# Replacements in a nanobody against a cyanobacterial phosphatase fusion protein

A cysteine lay on one helix of the binding site, flanked by small side chains and close to a pair of strands. It belonged to the target, a sequence from a Cyanophyceae protein containing a DSP-PTPase phosphatase fused to an NAD+ kinase domain. All structures and binding effects here were computed, and none were measured.

Target sequence: MKTNQIEEIYNYLKLSDSVATGGQPTEAQLSLIKEAGYQVVVNLARSDSPRAIPNEQAIVESLGMQYASIPVDWENPTLEDVACFFSVMEASATQPVFVHCAANMRVSAFMYLYRLIHQGMSDEQAKSDLEKIWSPNDTWQAFIQQALKHYQHLSLHQEVGAAYFTSYD

Starting nanobody: QVQLVQSGGGLVQAGGSLRLSCAASVRLSGLLKIGWYRQAPGKQRELVADIIVGSFTNYADSGKGRFTISRDNAKNTVYLQMNRLKPEDTAVYYCHAQEKLLGPLEAWGQGTQVTVSS

A model of the two together, with the target as the first chain:
Amino acid sequence: MKTNQIEEIYNYLKLSDSVATGGQPTEAQLSLIKEAGYQVVVNLARSDSPRAIPNEQAIVESLGMQYASIPVDWENPTLEDVACFFSVMEASATQPVFVHCAANMRVSAFMYLYRLIHQGMSDEQAKSDLEKIWSPNDTWQAFIQQALKHYQHLSLHQEVGAAYFTSYD
Amino acid sequence: QVQLVQSGGGLVQAGGSLRLSCAASVRLSGLLKIGWYRQAPGKQRELVADIIVGSFTNYADSGKGRFTISRDNAKNTVYLQMNRLKPEDTAVYYCHAQEKLLGPLEAWGQGTQVTVSS
Repeated sequence: MKTNQIEEIYNYLKLSDSVATGGQPTEAQLSLIKEAGYQVVVNLARSDSPRAIPNEQAIVESLGMQYASIPVDWENPTLEDVACFFSVMEASATQPVFVHCAANMRVSAFMYLYRLIHQGMSDEQAKSDLEKIWSPNDTWQAFIQQALKHYQHLSLHQEVGAAYFTSYD
Repeated sequence: QVQLVQSGGGLVQAGGSLRLSCAASVRLSGLLKIGWYRQAPGKQRELVADIIVGSFTNYADSGKGRFTISRDNAKNTVYLQMNRLKPEDTAVYYCHAQEKLLGPLEAWGQGTQVTVSS
């Protein structure tokens, strides 16, 4: 097996023609991400995460890609983190995006929320890809429910009659 | 409440340049995004460019390659450098910011007219 393929990034998962996810790429693997046609790298890991690359932003930018860092605390993900992530993904909607953290666990939860809330994907479809990576623990399940409730409240206050979200109260 | 104070703008001939400034009443690091929208007469307000989470720049197609957004964190100010201006760029330009917190708050600057003559 070749060791120079993008699919060998730790916990790699391609979600669509334009979005792929993974754990922490090595420096060499960042070059593979560029060669695969990605234009944007989004990193949800903190700088003290295992295998974090010093100066990852500079390396990604030197390869000609854009970089966004949204450090998500594993013990305490927040709705502010979600808002930051959604803003970057919406701005990048027409570009190939690679999204990573240390092990794809944070990313898979955030992508589940994005696909369900912003892209109108069914819960069954969005959850299927999340579950390929892990079954979220109690902290992350509580966070997911908090985010779903928050965006349900926004939908109810902004527009009645649009069925973009259903209540799971 | 974030307040945004704009400066710059005015009348320029086609092919010319202008720089718009927008000073925020808070640190830029507390903003989810800050940038520029524009509105021509009879048109809807449209994004021109913004900076998201302090570093990710996002440009609308109409100004891509001609416009550059930048920031000066010490002055809590963002700039829009507009080069190779065209009559189609004539509009009122509005600074816009959104806070990171889950409060309701977005803010708009007062608007500045940019007029490009042929």

Numbering runs sequentially along each chain, without an antibody scheme. Each step made replacements in the incumbent, the best nanobody so far, and was compared with it.

## Leucine 101 to alanine

This CDR3 replacement was predicted to enhance binding and was carried forward. Both side chains only grazed target Glu80, so the contacts did not explain the gain.

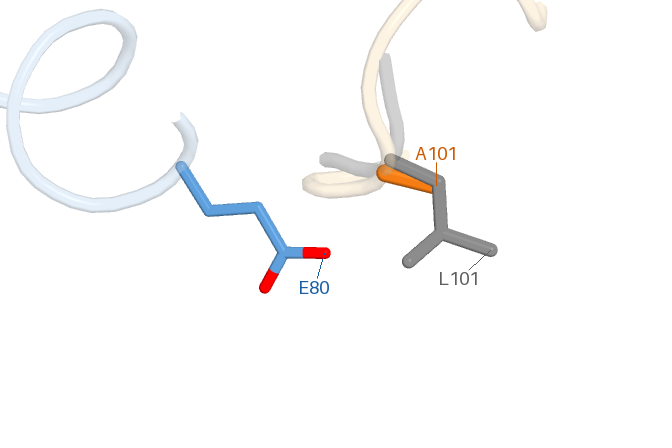
Leucine 101 to alanine beside Glu80, with the old side chain gray, the new one orange and target residues blue. Throughout, dashed lines are the polar contacts of just the one model drawn; the text counts only contacts that most of the models share.

## Alanine 101 to leucine and leucine 102 to glutamate

The pair came out as a likely looser binder and was dropped. Leu102 had rested against target Leu79 and His150, whereas charged Glu102 found no lasting partner. Restoring Leu101 also undid the previous gain, so the glutamate's share was uncertain.

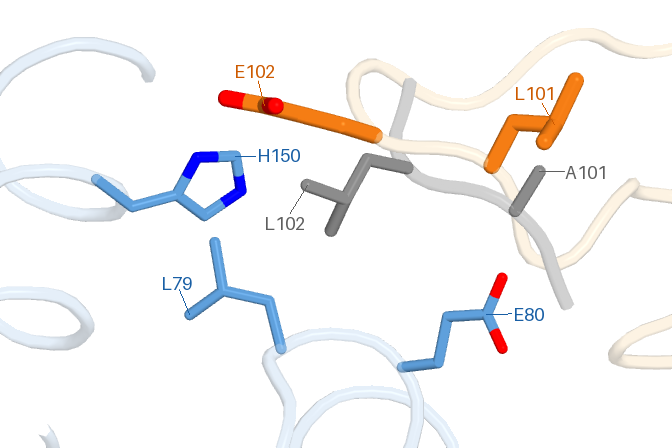
Alanine 101 to leucine and leucine 102 to glutamate, near target Leu79, Glu80 and His150.

## Serine 55 to asparagine

According to the model, this CDR2 replacement left binding about level, and serine stayed. Its hydrogen bond to the backbone of target Tyr67 gave way to a glancing contact with Gln57, suggesting that the bond was dispensable.

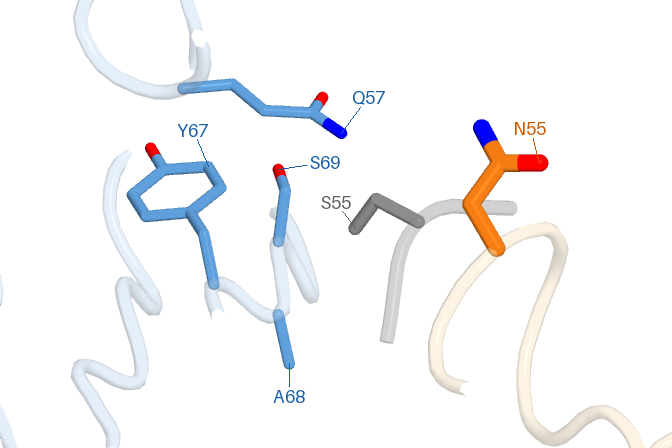
Serine 55 to asparagine, with target Gln57, Tyr67, Ala68 and Ser69.

## Valine 53 to alanine

Alanine here was expected to strengthen the complex and joined the incumbent. It gave up valine's contact with target Ile70 but kept Cys84, while binder Phe56 reached target Val88. A smaller side chain may have let CDR2 settle differently.

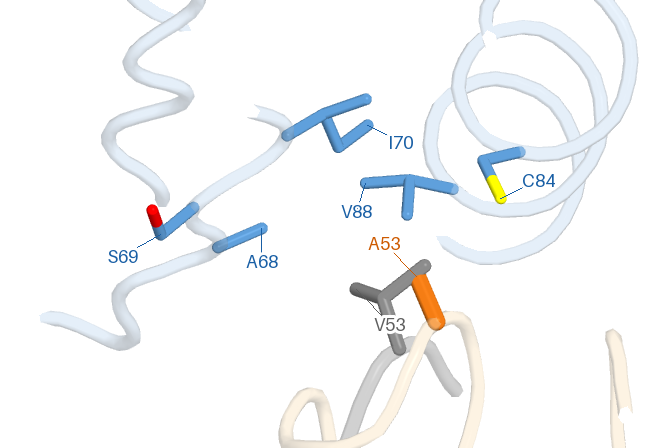
Valine 53 to alanine, near target Ile70, Cys84 and Val88.

## Glycine 103 to proline and proline 104 to glutamate

With both made, the binder was predicted to grip more tightly and became the incumbent. Neither original residue had held a target contact. Glu104 now lay against target Leu154, although binder Leu102 left Leu79. Pro103 made no lasting contact but may have stiffened CDR3. Neither replacement could be credited separately.

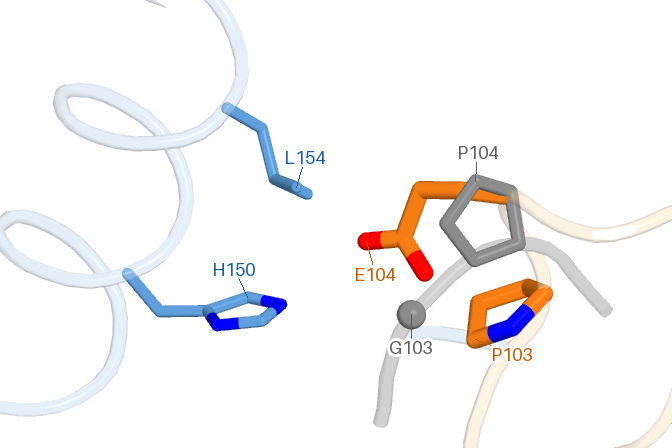
Glycine 103 to proline and proline 104 to glutamate, near target His150 and Leu154.

## Alanine 53 to tyrosine and asparagine 58 to aspartate

The predicted call was a large loss of binding, and the pair was discarded. Ala53 had touched target Cys84, and Asn58 had touched Ala91, but the variant could not be placed reliably. Either the bulky ring or the new charge might have interfered.

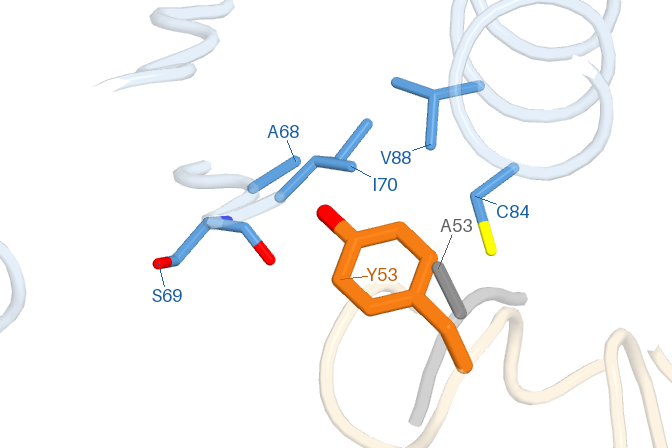
Alanine 53 to tyrosine, with target Ile70, Cys84 and Val88.

## Lysine 33 to leucine and phenylalanine 56 to alanine

This variant was likely a far looser binder and was rejected. No trustworthy binding arrangement emerged. Lys33 in CDR1 had only brushed target Ser87, whereas Phe56 had spanned Val40, Gln66, Ala68 and Val88. Losing the ring was the more plausible cause, though it was not isolated.

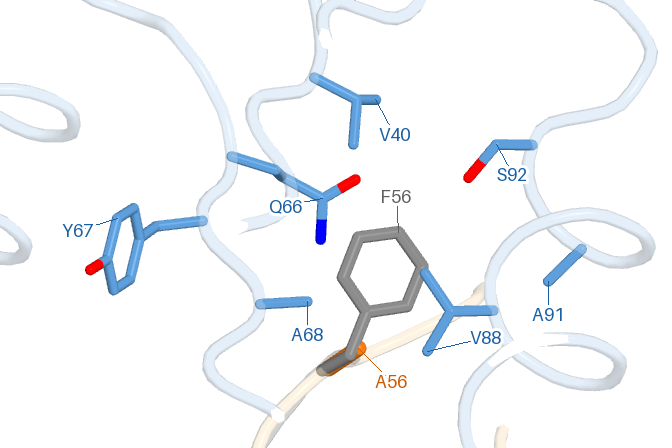
Phenylalanine 56 to alanine, overlaid on the earlier design's pose, with target Val40, Gln66, Ala68 and Val88.

## Leucine 32 to alanine and threonine 57 to leucine

The model indicated greatly diminished binding, so the incumbent stood. Leu32 in CDR1 had covered target Ala83, Cys84 and Ser87, while alanine scarcely reached Cys84. Leu57 kept the backbone hydrogen bond to target Gln66 but lost threonine's second bond. Binder Phe56 also slipped off Val88.

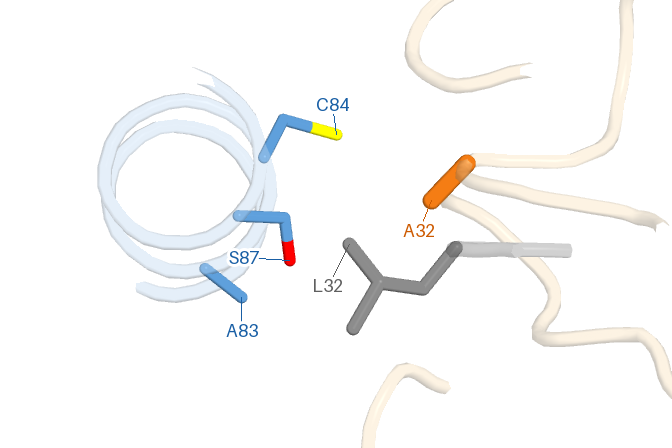
Leucine 32 to alanine, facing target Ala83, Cys84 and Ser87.

## Alanine 101 to threonine

Threonine was expected to leave the complex about as stable and was not adopted. It sat more closely against target Glu80, while binder Leu32 lost Ser87. Position 101 seemed to accept either small residue.

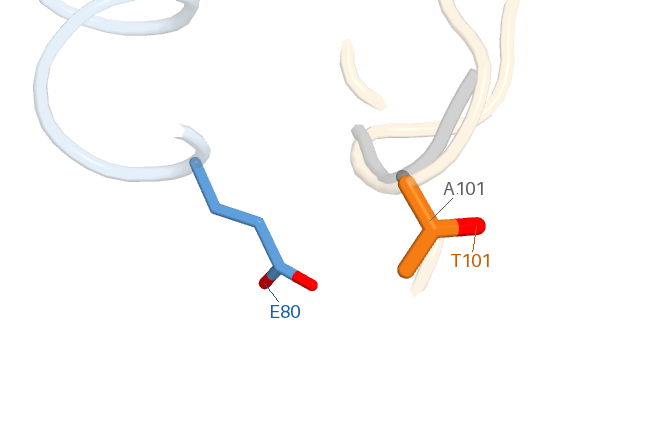
Alanine 101 to threonine beside target Glu80.

## Isoleucine 52 to valine and phenylalanine 56 to tyrosine

Together these gave a looser predicted grip and were set aside. Val52 kept target Ser87 and added Val88. The ring at 56 traded Ala68 and Val88 for Ala91 and Ser92, and hydrogen-bonded to Gln95. That bond may have been poor compensation for moving off nonpolar surface.

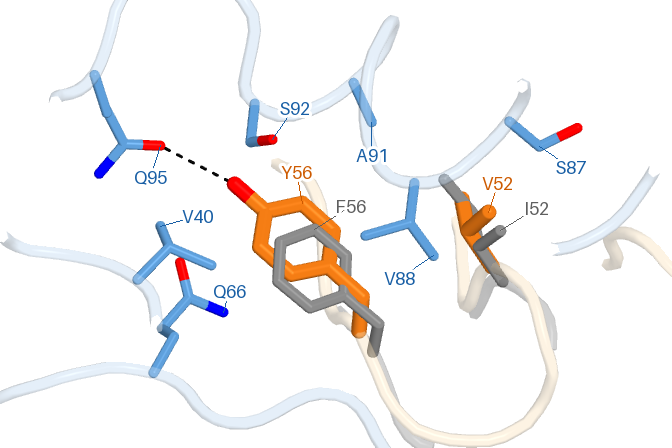
Isoleucine 52 to valine and phenylalanine 56 to tyrosine, near target Ser87, Val88, Ala91 and Gln95.

## Alanine 53 to valine and threonine 57 to leucine

The prediction was little change in binding, and the incumbent remained. Val53 reached target Ala68, Ile70 and Val88 as well as Cys84, while binder Phe56 moved from Ala68 and Val88 to Ala91 and Ser92. Leu57 kept only the backbone bond to Gln66. Alanine's earlier advantage therefore seemed to depend on context.

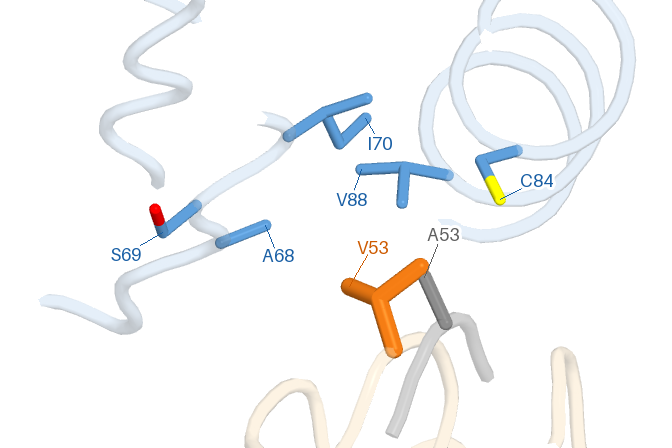
Alanine 53 to valine, with target Ala68, Ile70, Cys84 and Val88.

## Phenylalanine 56 to isoleucine

This replacement was computed to bind far more loosely and was dropped. Isoleucine retained target Gln66 and Ala68 but lost Val40 and Val88, and binder Leu32, Ala53 and Lys100 each lost a helix contact. Hydrophobicity alone apparently could not substitute for a broad, flat ring.

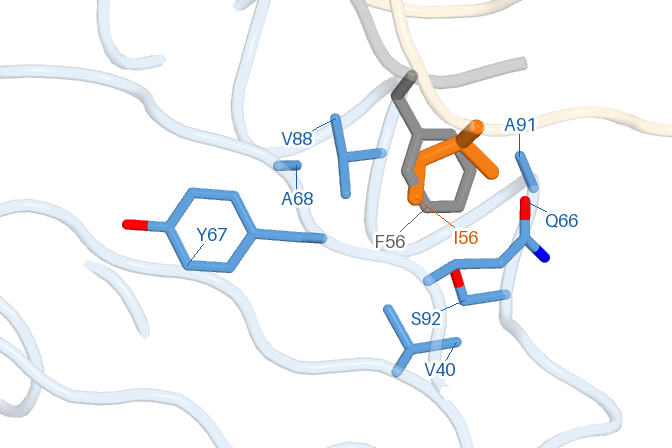
Phenylalanine 56 to isoleucine, among target Val40, Gln66, Ala68 and Val88.

## Isoleucine 52 to valine

On its own, valine sharply diminished modelled binding, so isoleucine stayed. Val52 touched target Val88 as well as Ser87, but binder Thr57 lost a hydrogen bond to Gln66. Removing one methyl group may have altered how CDR2 sat, although the contacts hardly explained so large a loss.

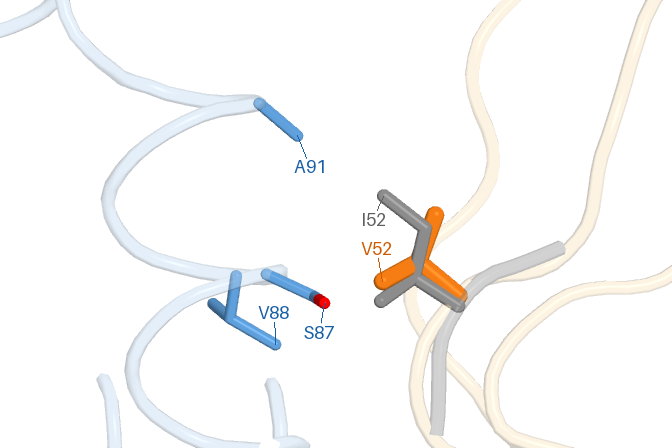
Isoleucine 52 to valine, near target Ser87, Val88 and Ala91.

## Threonine 57 to leucine

Leucine alone was expected to leave the complex about as strong and was not kept. The backbone bond to target Gln66 survived, and the bond that needed threonine's hydroxyl seemed expendable. This pointed to leucine 32 to alanine as the main cause of their earlier joint loss.

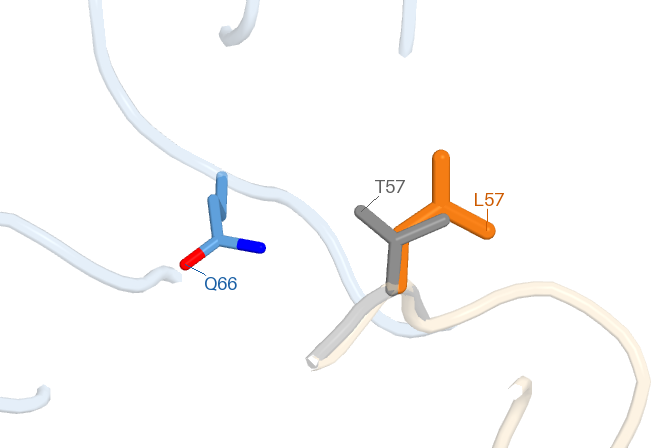
Threonine 57 to leucine beside target Gln66.

## Phenylalanine 56 to tyrosine and lysine 100 to arginine

These replacements were predicted to loosen the grip and were rejected. Arg100, like lysine, lay against target Glu80 and Cys84. Tyr56 kept all of phenylalanine's partners, adding Ala91 and a hydrogen bond to Gln95, while binder Leu32 lost Ser87. The contacts offered no clear cause, though both tyrosine 56 variants had now fallen short despite that bond.

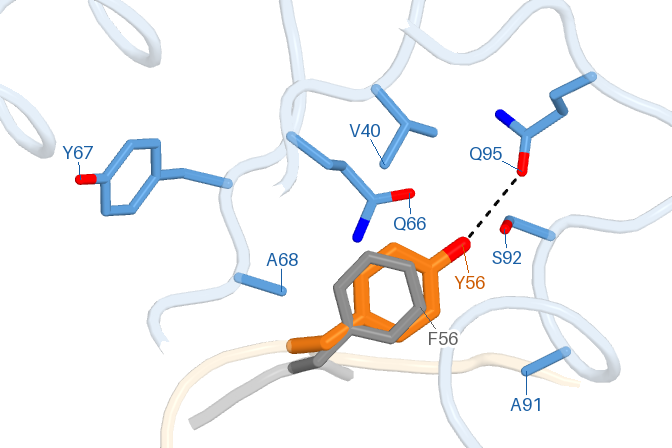
Phenylalanine 56 to tyrosine, with target Val40, Gln66, Ala68, Ala91 and Gln95.

## Isoleucine 52 to valine and glutamate 104 to threonine

The predicted call was much weaker binding, and the incumbent held. Val52 again added target Val88, while Thr104 lost Leu154. The nanobody shifted, pulling Leu32 off target Ala83 and Ser87, and Ala53 off Cys84. Valine alone had already been costly, leaving threonine's effect unresolved.

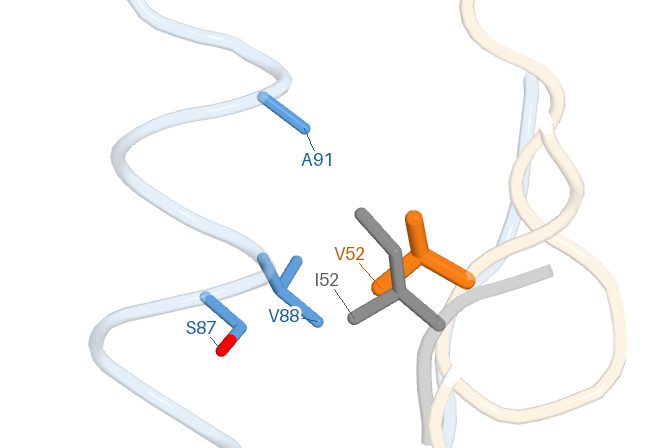
Isoleucine 52 to valine, facing target Ser87, Val88 and Ala91.

## Leucine 32 to alanine and lysine 100 to tyrosine

This pair was likely far looser than the incumbent and was discarded. Both original residues had touched target Cys84, and Lys100 had also met acidic Glu80. The variant had no dependable placement. Trimming Leu32 may have been enough, so tyrosine could not be judged separately.

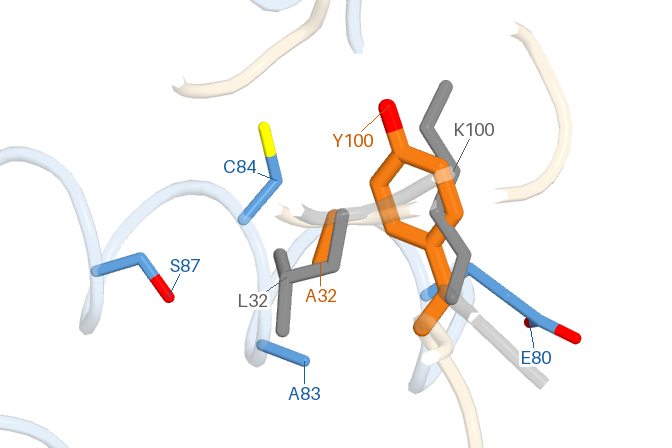
Leucine 32 to alanine and lysine 100 to tyrosine, near target Glu80, Ala83, Cys84 and Ser87.

## Isoleucine 52 to leucine

The model suggested diminished binding, and isoleucine was retained. Leucine contacted target Val88 instead of Ser87, and binder Asn58 lost Ala91. Since the two side chains are isomers, shape probably mattered as well as size.

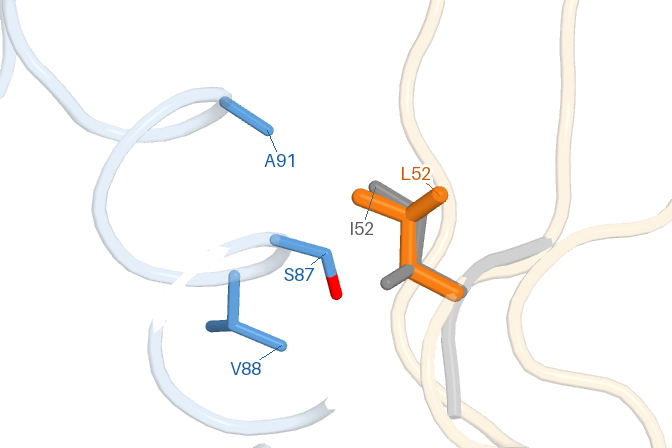
Isoleucine 52 to leucine, near target Ser87, Val88 and Ala91.

## What the predictions favored

The best design carried valine 53 to alanine, leucine 101 to alanine, glycine 103 to proline and proline 104 to glutamate. It was predicted to bind far better than the starting nanobody, with a confidently modelled interface.

Final nanobody: QVQLVQSGGGLVQAGGSLRLSCAASVRLSGLLKIGWYRQAPGKQRELVADIIAGSFTNYADSGKGRFTISRDNAKNTVYLQMNRLKPEDTAVYYCHAQEKALPELEAWGQGTQVTVSS

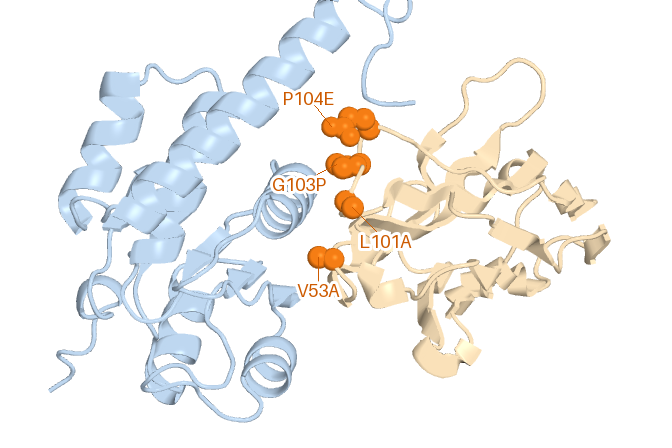
The final complex, with the target pale blue, the binder pale orange and side chains that differ from the start as orange spheres.

The predictions favored three hydrophobic anchors on the binder: Phe56 across target Val40, Gln66, Ala68 and Val88; Ile52 against Ser87; and, less directly tested, Leu32 over Ala83, Cys84 and Ser87. Small residues suited binder positions 53 and 101, and Pro103 with Glu104 was favored as a pair that reached target Leu154. Binder Lys100 and Asn58 also made contacts but were never replaced alone. Positions 55 and 57 were more tolerant, with the backbone of 57 holding target Gln66.

The replacements to avoid were those that shrank or reshaped the anchors. Extra contacts or hydrogen bonds did not by themselves improve predicted binding.